# Reshaping a nanobody against a DUF192 domain-containing protein

Our target is a bacterial DUF192 domain-containing protein: MVLEPEGAPPVEVRVEVADTPAARQRGLMFRRHMPRDAGMLFIFPRAEPRSFWMRNTFLALDILFIGADRRVVGVVEHASPLTDDSRAVEADSQYVLEVHAGFARTHSLSTGTPVRFTGLPEE

Our starting nanobody, numbered sequentially along its chain: QVQLVESGGGLVQAGGSLRLSCAASGITGRIFYMAWYRQDPGKQRALVARIFSSGRIVYDDSVKGRFTISRDNAKNTVHLQMNSLKPEDTAVYYCNAGSVTGPEGYWGQGTQVTVSS

Predicted structure:
């Protein structure tokens, strides 16, 4: 997928897709390594408010909440590993991207950033 | 096992009122939001009202000033007070809720509201 921040270069992320309830619940749990340009893209059948937690998650993550219009609606930076604290935004998300902590700041990713899905099954 | 049980639907004359209720059980962790959606034949479900655990409320423009959403945190129950009902309010109404312990939303089976002219 590609994120297109205003005033900064486009960013390509290689994503693993979680598009079933079981895959979304597991997320990146128990993962000890992830390439710096990689992440997990959560795909939901409907735009709704979403809550994520870091239970059993060893990687420190940034969480980008993305609306049905394929724009970032919220960013949670530096979600701490191995916590039951939940992370959410009070906006509808149809997609969520998890990437390494610090990724959003490094690439100037913020609310309103357009995203494009490339190399994924299209419909 | 998660269950959302709606009640309070039925037949009412235009200008009348109904109060919908939804009780949630089996949800692990704190509830992040509760909401009411409506579904018209052949259409997708549309948001009517939502209340977040923060107390923030969102209404569809068509019901502002007529409908009031409220929440009883002690019982994991949400209510929709529907006043000044119009025939176009006729639909199946669904309760919807999400928990802080996961990204999935939960749905009730729906309750019919019918407003006669």
């Amino acid at each position: 997928m590609v994120l297109e921040p205003e005033g900064a270069p486009p960013v390509e992320v290689r994503v693993e897709v979680a598009d079933t309830p079981a895959a979304r619940q597991r997320g990146l749990m128990f993962r000890r390594h992830m390439p710096r340009d990689a992440g997990m893209l959560f795909i939901f059948p409907r735009a709704e408010p979403r809550s994520f937690w870091m239970r059993n998650t060893f990687l420190a993550l940034d969480i980008l909440f993305i609306g049905a219009d394929r724009r970032v609606v919220g960013v949670v930076e530096h979600a701490s590993p191995l916590t039951d604290d939940s992370r959410a935004v009070e906006a509808d998300s149809q997609y969520v991207l998890e990437v390494h902590a610090g990724f959003a700041r490094t690439h100037s990713l913020s609310t309103g950033t357009p995203v494009r899905f490339t190399g994924l099954p299209e419909e | 096992q998660v269950q959302l049980v709606e009640s309070g639907g039925g037949l009412v004359q235009a200008g009348g009122s109904l109060r919908l209720s939804c009780a949630a059980s089996g949800i692990t962790g704190r509830i992040f939001y509760m909401a009411w959606y409506r579904q018209d034949p052949g259409k997708q479900r549309a948001l009517v009202a939502r209340i977040f655990s923060s107390g923030r409320i969102v209404y569809d423009d068509s019901v502002k000033g007529r409908f009031t959403i409220s929440r009883d945190n002690a019982k994991n129950t949400v209510h929709l007070q529907m006043n000044s009902l119009k025939p176009e309010d006729t639909a199946v109404y669904y309760c919807n809720a999400g928990s802080v312990t996961g990204p999935e939303g939960y749905w009730g089976q729906g309750t019919q509201v019918t407003v006669s002219s």

Every structure and effect here is predicted, and none is measured.

## 1. Mutant F52→I, P103→G, E104→N

The starting nanobody is our parent sequence, the best so far. Its F52, in CDR2, rests on target P49 and E90. In CDR3, P103 lies against target F44 and F52, and E104 forms a salt bridge with target R24.

Seemingly, this mutant's predicted affinity is far lower. It has no reliable pose, perhaps because two rings and a charge disappear together.

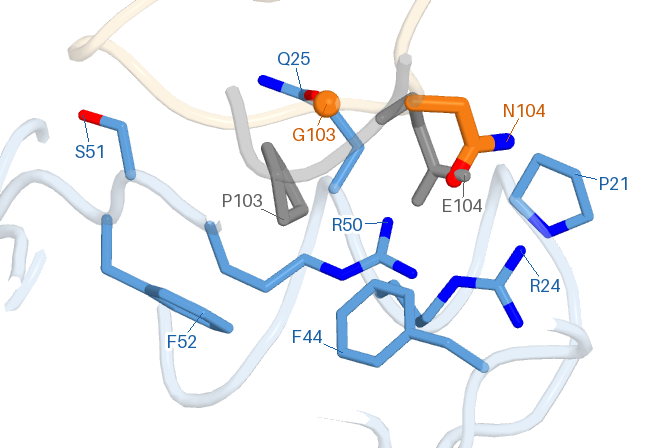
P103→G and E104→N, overlaid on the parent's pose near target R24, F44 and F52, with old side chains gray, new ones orange and target residues blue. Dashes in these pictures mark polar contacts in a single prediction; the description keeps to bonds found in a majority of the models.

## 2. Mutant F32→T, P103→M

We change P103 along with F32, a CDR1 ring touching target P49, A88 and E90.

Carrying these changes, the binder is predicted to bind far worse, and its placement is uncertain. Threonine may cover too little surface, or methionine may loosen the loop.

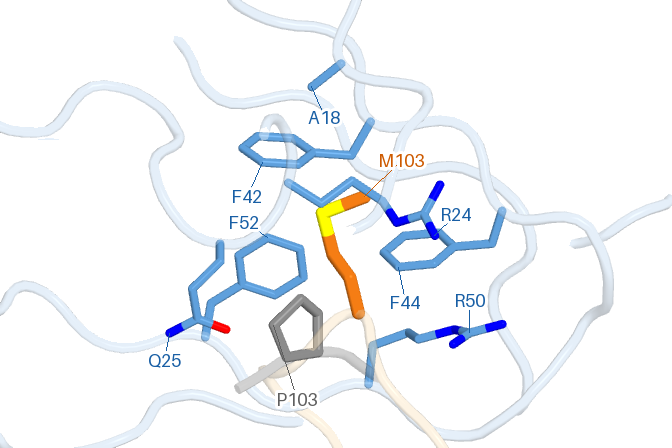
P103→M, overlaid on the parent's pose near target F44 and F52.

## 3. Mutant R50→I, E104→M

The binder's R50, in CDR2, pairs with target D92, while its E104 pairs with target R24.

Predicted binding drops sharply, with no dependable pose. Neither hydrophobic replacement can form a salt bridge, a plausible cause, though we cannot apportion the blame.

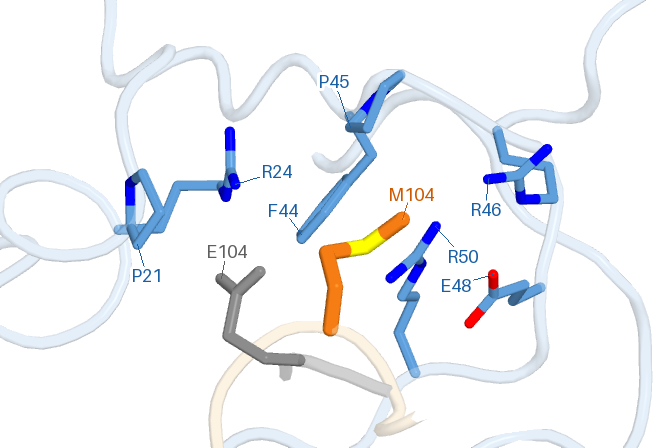
E104→M, overlaid on the parent's pose near target P21 and R24.

## 4. Mutant S54→F, V100→I, G102→P

The binder's S54 hydrogen-bonds to target E90. The backbone of its V100 bonds to target S51, and its G102 grazes target Q25 and S51.

What these changes produce is much weaker predicted binding, without a settled pose. Phenylalanine lacks serine's hydroxyl, and proline may forbid a bend that glycine allows.

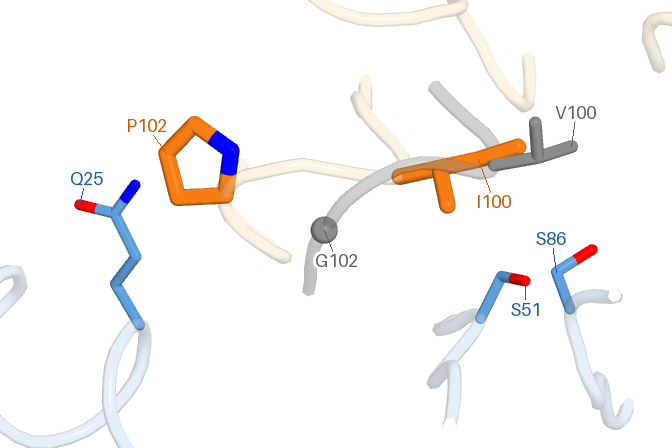
V100→I and G102→P, with target Q25, S51 and S86.

## 5. Mutant G98→L, E104→D

In the binder's CDR3, G98 makes no lasting contact, while E104 touches target P21 and pairs with target R24.

Seemingly, predicted affinity is higher, so this becomes the parent sequence. L98 leans on target R50, and the shorter D104 keeps both of glutamate's contacts. The binder's framework Y37 replaces its Y33 as hydrogen-bond partner to target E48. Added packing, a closer-held charge or both may explain the gain.

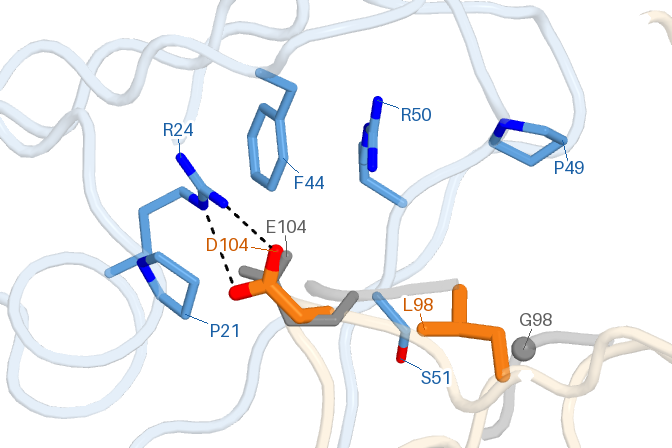
G98→L and E104→D, with target P21, R24 and R50.

## 6. Mutant S54→M, S99→K

The binder's S54 donates a hydrogen bond to target E90, and its S99 only brushes target S51.

With these changes, the binder is expected to bind worse than the parent sequence. M54 merely grazes target E90, and K99 adds no firm contact. The lost hydrogen bond is a likely cost.

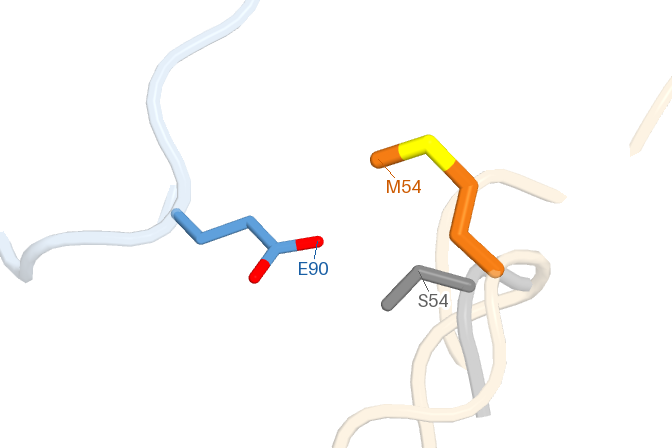
S54→M, with target E90.

## 7. Mutant R30→P, R56→S, G102→N

The binder's R30, in CDR1, has no regular partner. Its R56, in CDR2, forms a salt bridge with target E90, and G102 skims target Q25 and S51.

Predicted binding rises, and we carry all three changes forward. S56 hydrogen-bonds to target E90, so that salt bridge appears dispensable. P30 lightly touches target D84 and S86, and N102 target Q25. The binder's F32 and L98 both gain contact with target S51, suggesting that the loops settle differently.

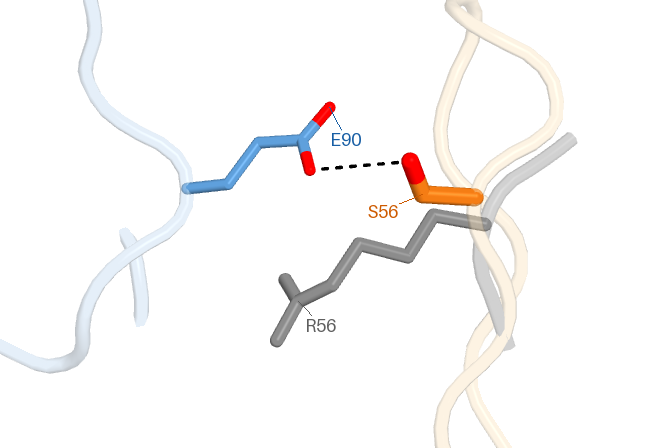
R56→S, with target E90.

## 8. Mutant F32→E, S56→K

The binder's F32 now spans target P49, S51, A88, V89 and E90, while S56 bonds to target E90.

These changes produce weaker predicted binding. E32 hydrogen-bonds to target S51 and S86, and K56 forms a salt bridge with target E90. Those polar links apparently cannot replace the ring's broad coverage.

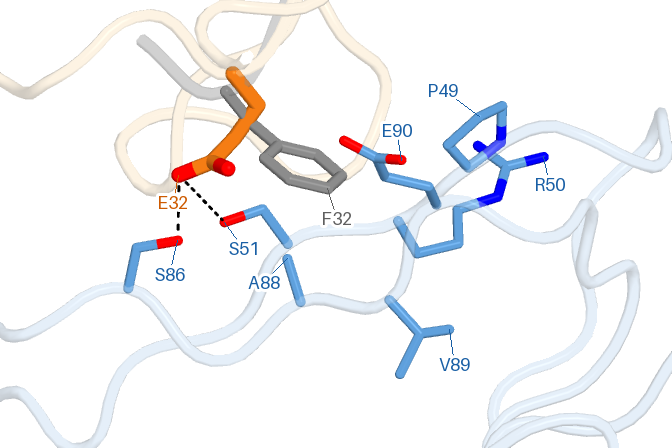
F32→E, with target P49, S51, S86 and A88 to E90.

## 9. Mutant Y33→M, P103→N

The binder's Y33 sits against target P49, and its P103 against target R24, Q25 and F44.

Predicted affinity appears far below that of the parent sequence. M33 scarcely reaches target P49, and N103 trades proline's partners for target F52. The binder's F32 and V100 also lose contacts, suggesting that the disturbance spreads.

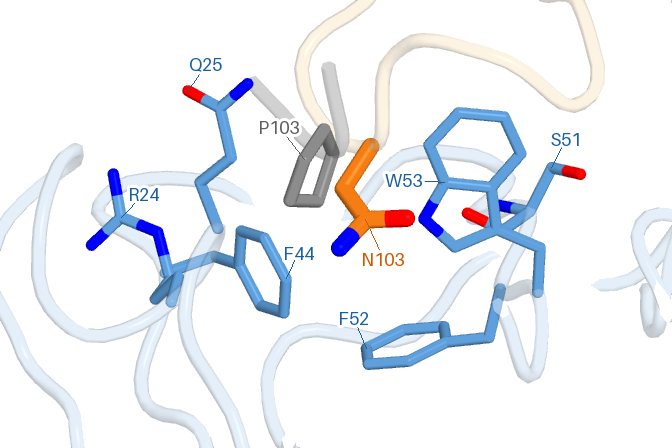
P103→N, with target R24, Q25, F44 and F52.

## 10. Mutant Y33→H, P103→D, D104→K

Here we change the same two binder positions, plus D104, the partner of target R24.

Carrying these changes, the binder is predicted to bind much worse, with no trustworthy pose. Lysine would face a like charge, and aspartate may suit proline's partly aromatic surroundings poorly.

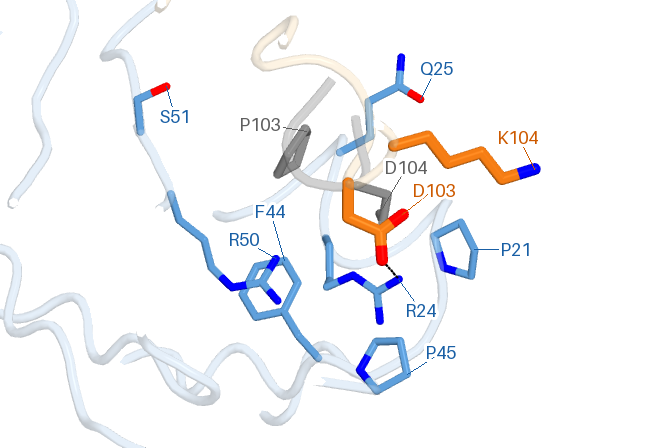
P103→D and D104→K, with target P21, R24 and F44.

## 11. Mutant Y33→F, P103→R

Again we start from the binder's Y33 on target P49, and its P103 on target R24, Q25 and F44.

Modelled binding drops. F33 keeps its contact, while R103 reaches target F42, F52 and W53, makes hydrogen bonds to the target backbone and pairs with target E98. Yet the binder's F32 and L98 lose their hold on target S51. Accommodating the long arginine may cost more than its contacts repay.

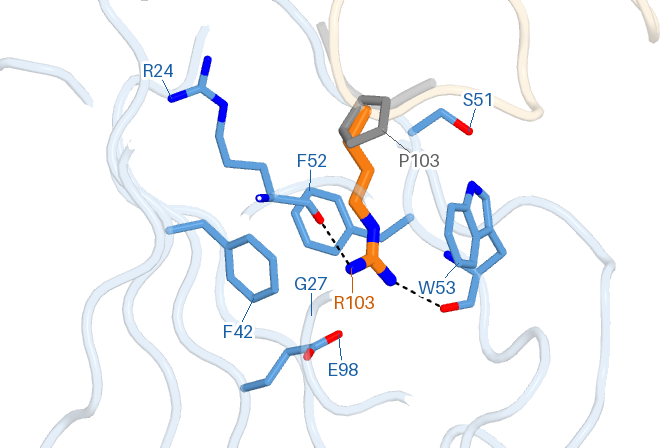
P103→R, with target F42, F52, W53 and E98.

## 12. Mutant V100→I, D104→E

The binder's V100 nestles among target S51, F52, W53 and S86, and its D104 pairs with target R24.

What we get is much weaker predicted binding. E104 keeps the salt bridge, but I100 retains only target W53 and S86, and the binder's L98 loses target S51. Each change adds one carbon, which hints at a tight fit around CDR3.

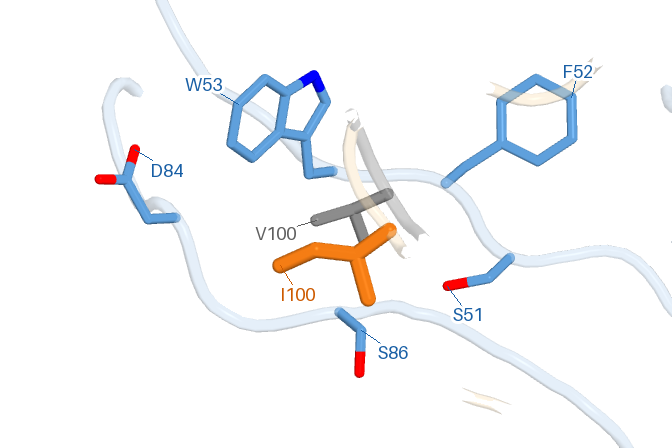
V100→I, with target S51, F52, W53 and S86.

## 13. Mutant F52→W, N102→D

The binder's F52 lies over target P49 and E90, while its N102 just brushes target Q25.

Seemingly, predicted affinity is far lower, and no convincing pose emerges. Tryptophan may be too bulky, or the added negative charge unwelcome.

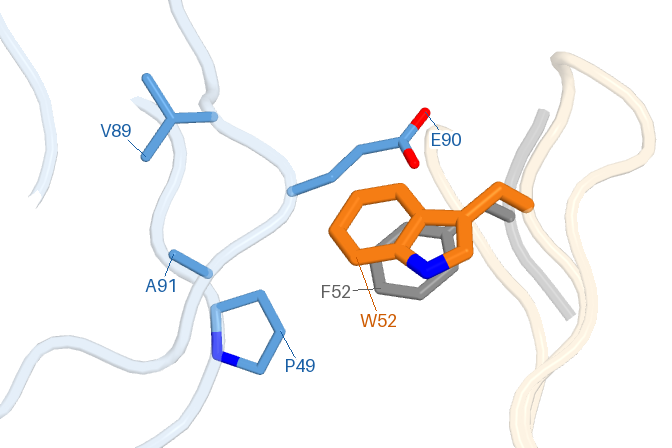
F52→W, with target P49 and E90.

## 14. Mutant L98→A, V100→T, G105→S

The binder's L98 touches target R50 and S51, its V100 touches target S51 to W53 and S86, and G105 has no stable contact.

So changed, the binder is predicted to bind about like the parent sequence, which we keep. A98 loses leucine's contacts, but the T100 backbone bonds to target S51 and S86, and S105 to target E48. Hydrogen bonds may offset the lost packing.

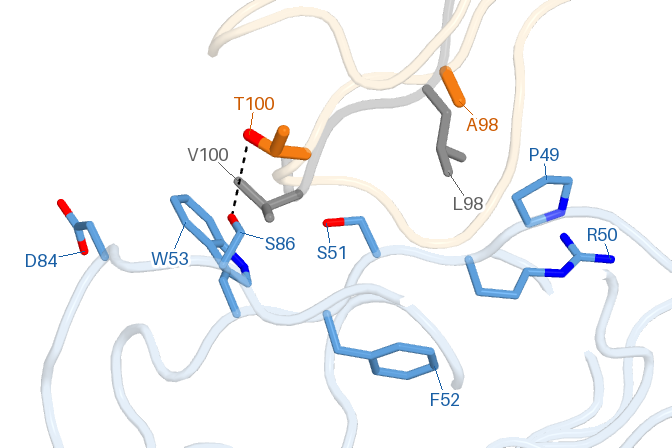
L98→A and V100→T, with target R50 to W53 and S86.

## 15. Mutant S56→R, T101→F, N102→D

The binder's S56 bonds to target E90. Its T101 touches target W53 and bonds through its backbone to target Q25, which N102 grazes.

Predicted binding drops steeply. R56 restores the salt bridge, and D102 stays peripheral. F101 still meets target W53 but loses the backbone bond, so its bulk may displace the loop. Aspartate at 102 is also a suspect, as in mutant 13.

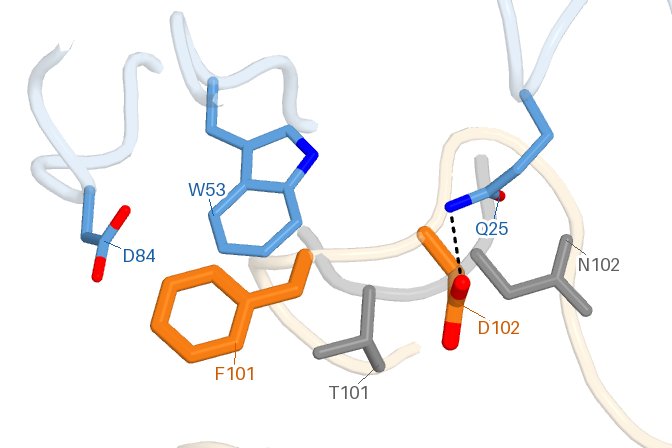
T101→F and N102→D, with target Q25, W53 and D84.

## 16. Mutant R50→E, F52→L, T101→A

The binder's R50 and F52 both touch target P49, with R50 also pairing with target D92. Its T101 meets target Q25 and W53.

These changes produce far weaker predicted binding and an unresolved pose. Glutamate facing target D92 would turn attraction into repulsion, although the two smaller side chains may contribute.

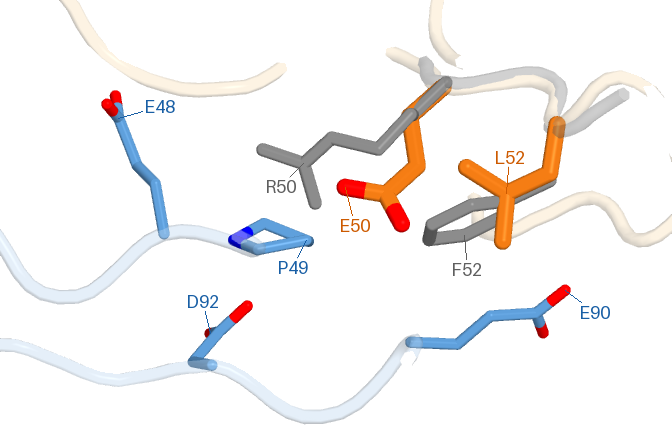
R50→E and F52→L, overlaid on the parent's pose near target P49, E90 and D92.

## 17. Mutant S53→D, T101→S

The binder's S53, in CDR2, has no persistent contact, while its T101 engages target Q25 and W53.

Predicted affinity is higher, making this the parent sequence. S101 keeps both contacts, the binder's T28 gains target W53, and the P103 backbone bonds to target R50. Losing a methyl group may let the loops settle. D53 sits near the like-charged target E90, so its contacts do not explain the gain.

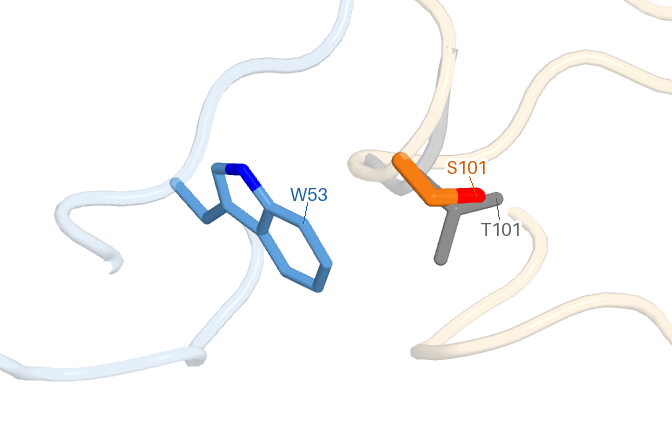
T101→S, with target W53.

## 18. Mutant F32→I, P103→E, D104→M

The binder's F32 covers target P49 to S51 and A88 to E90. Its P103 rests on target R24, Q25 and F44, and D104 pairs with target R24.

Carrying these changes, the binder is predicted to bind far worse, and cannot be placed reliably. Losing either ring or the salt bridge could be responsible.

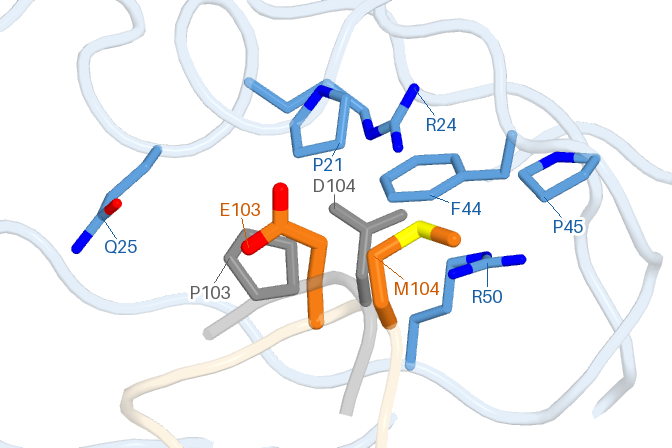
P103→E and D104→M, with target P21, R24 and F44.

## What this target wants

Our best design is mutant 17, with a confidently modelled interface and far better predicted binding than the start. It carries R30→P, S53→D, R56→S, G98→L, T101→S, G102→N and E104→D.

Its sequence is: QVQLVESGGGLVQAGGSLRLSCAASGITGPIFYMAWYRQDPGKQRALVARIFDSGSIVYDDSVKGRFTISRDNAKNTVHLQMNSLKPEDTAVYYCNALSVSNPDGYWGQGTQVTVSS

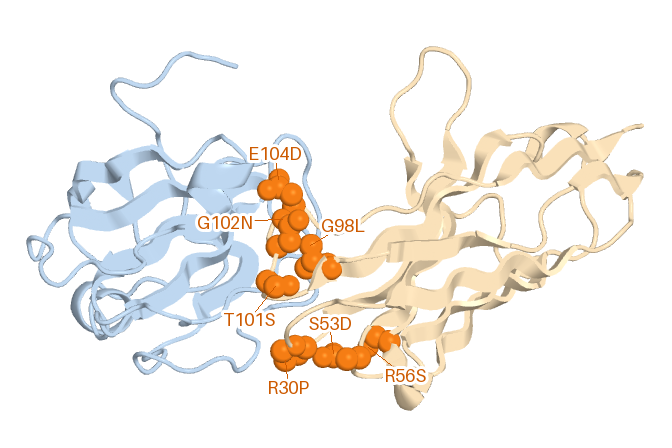
The final complex, with the target pale blue, the binder pale orange and side chains that differ from the start as orange spheres.

Since changes always come in groups, our lessons about single positions are inferences. The predictions favor aromatic rings at binder positions 32, 33 and 52, gathered around target P49, with phenylalanine at 32 and 52. They favor two salt bridges, from binder R50 to target D92 and from binder D104 to target R24. Small hydroxyl side chains at binder 54 and 56 suit target E90.

In CDR3, the predictions favor a compact run of V100, S101 and P103 along target R24, Q25, F44 and R50 to W53. Leucine at 98 adds packing but appears replaceable when other contacts compensate.

They disfavor replacing binder P103, enlarging positions 100 or 101, placing aspartate at 102, and removing or reversing the charges at 50 and 104. Above all, they favor preserving the fit of the loops over adding contacts at one residue.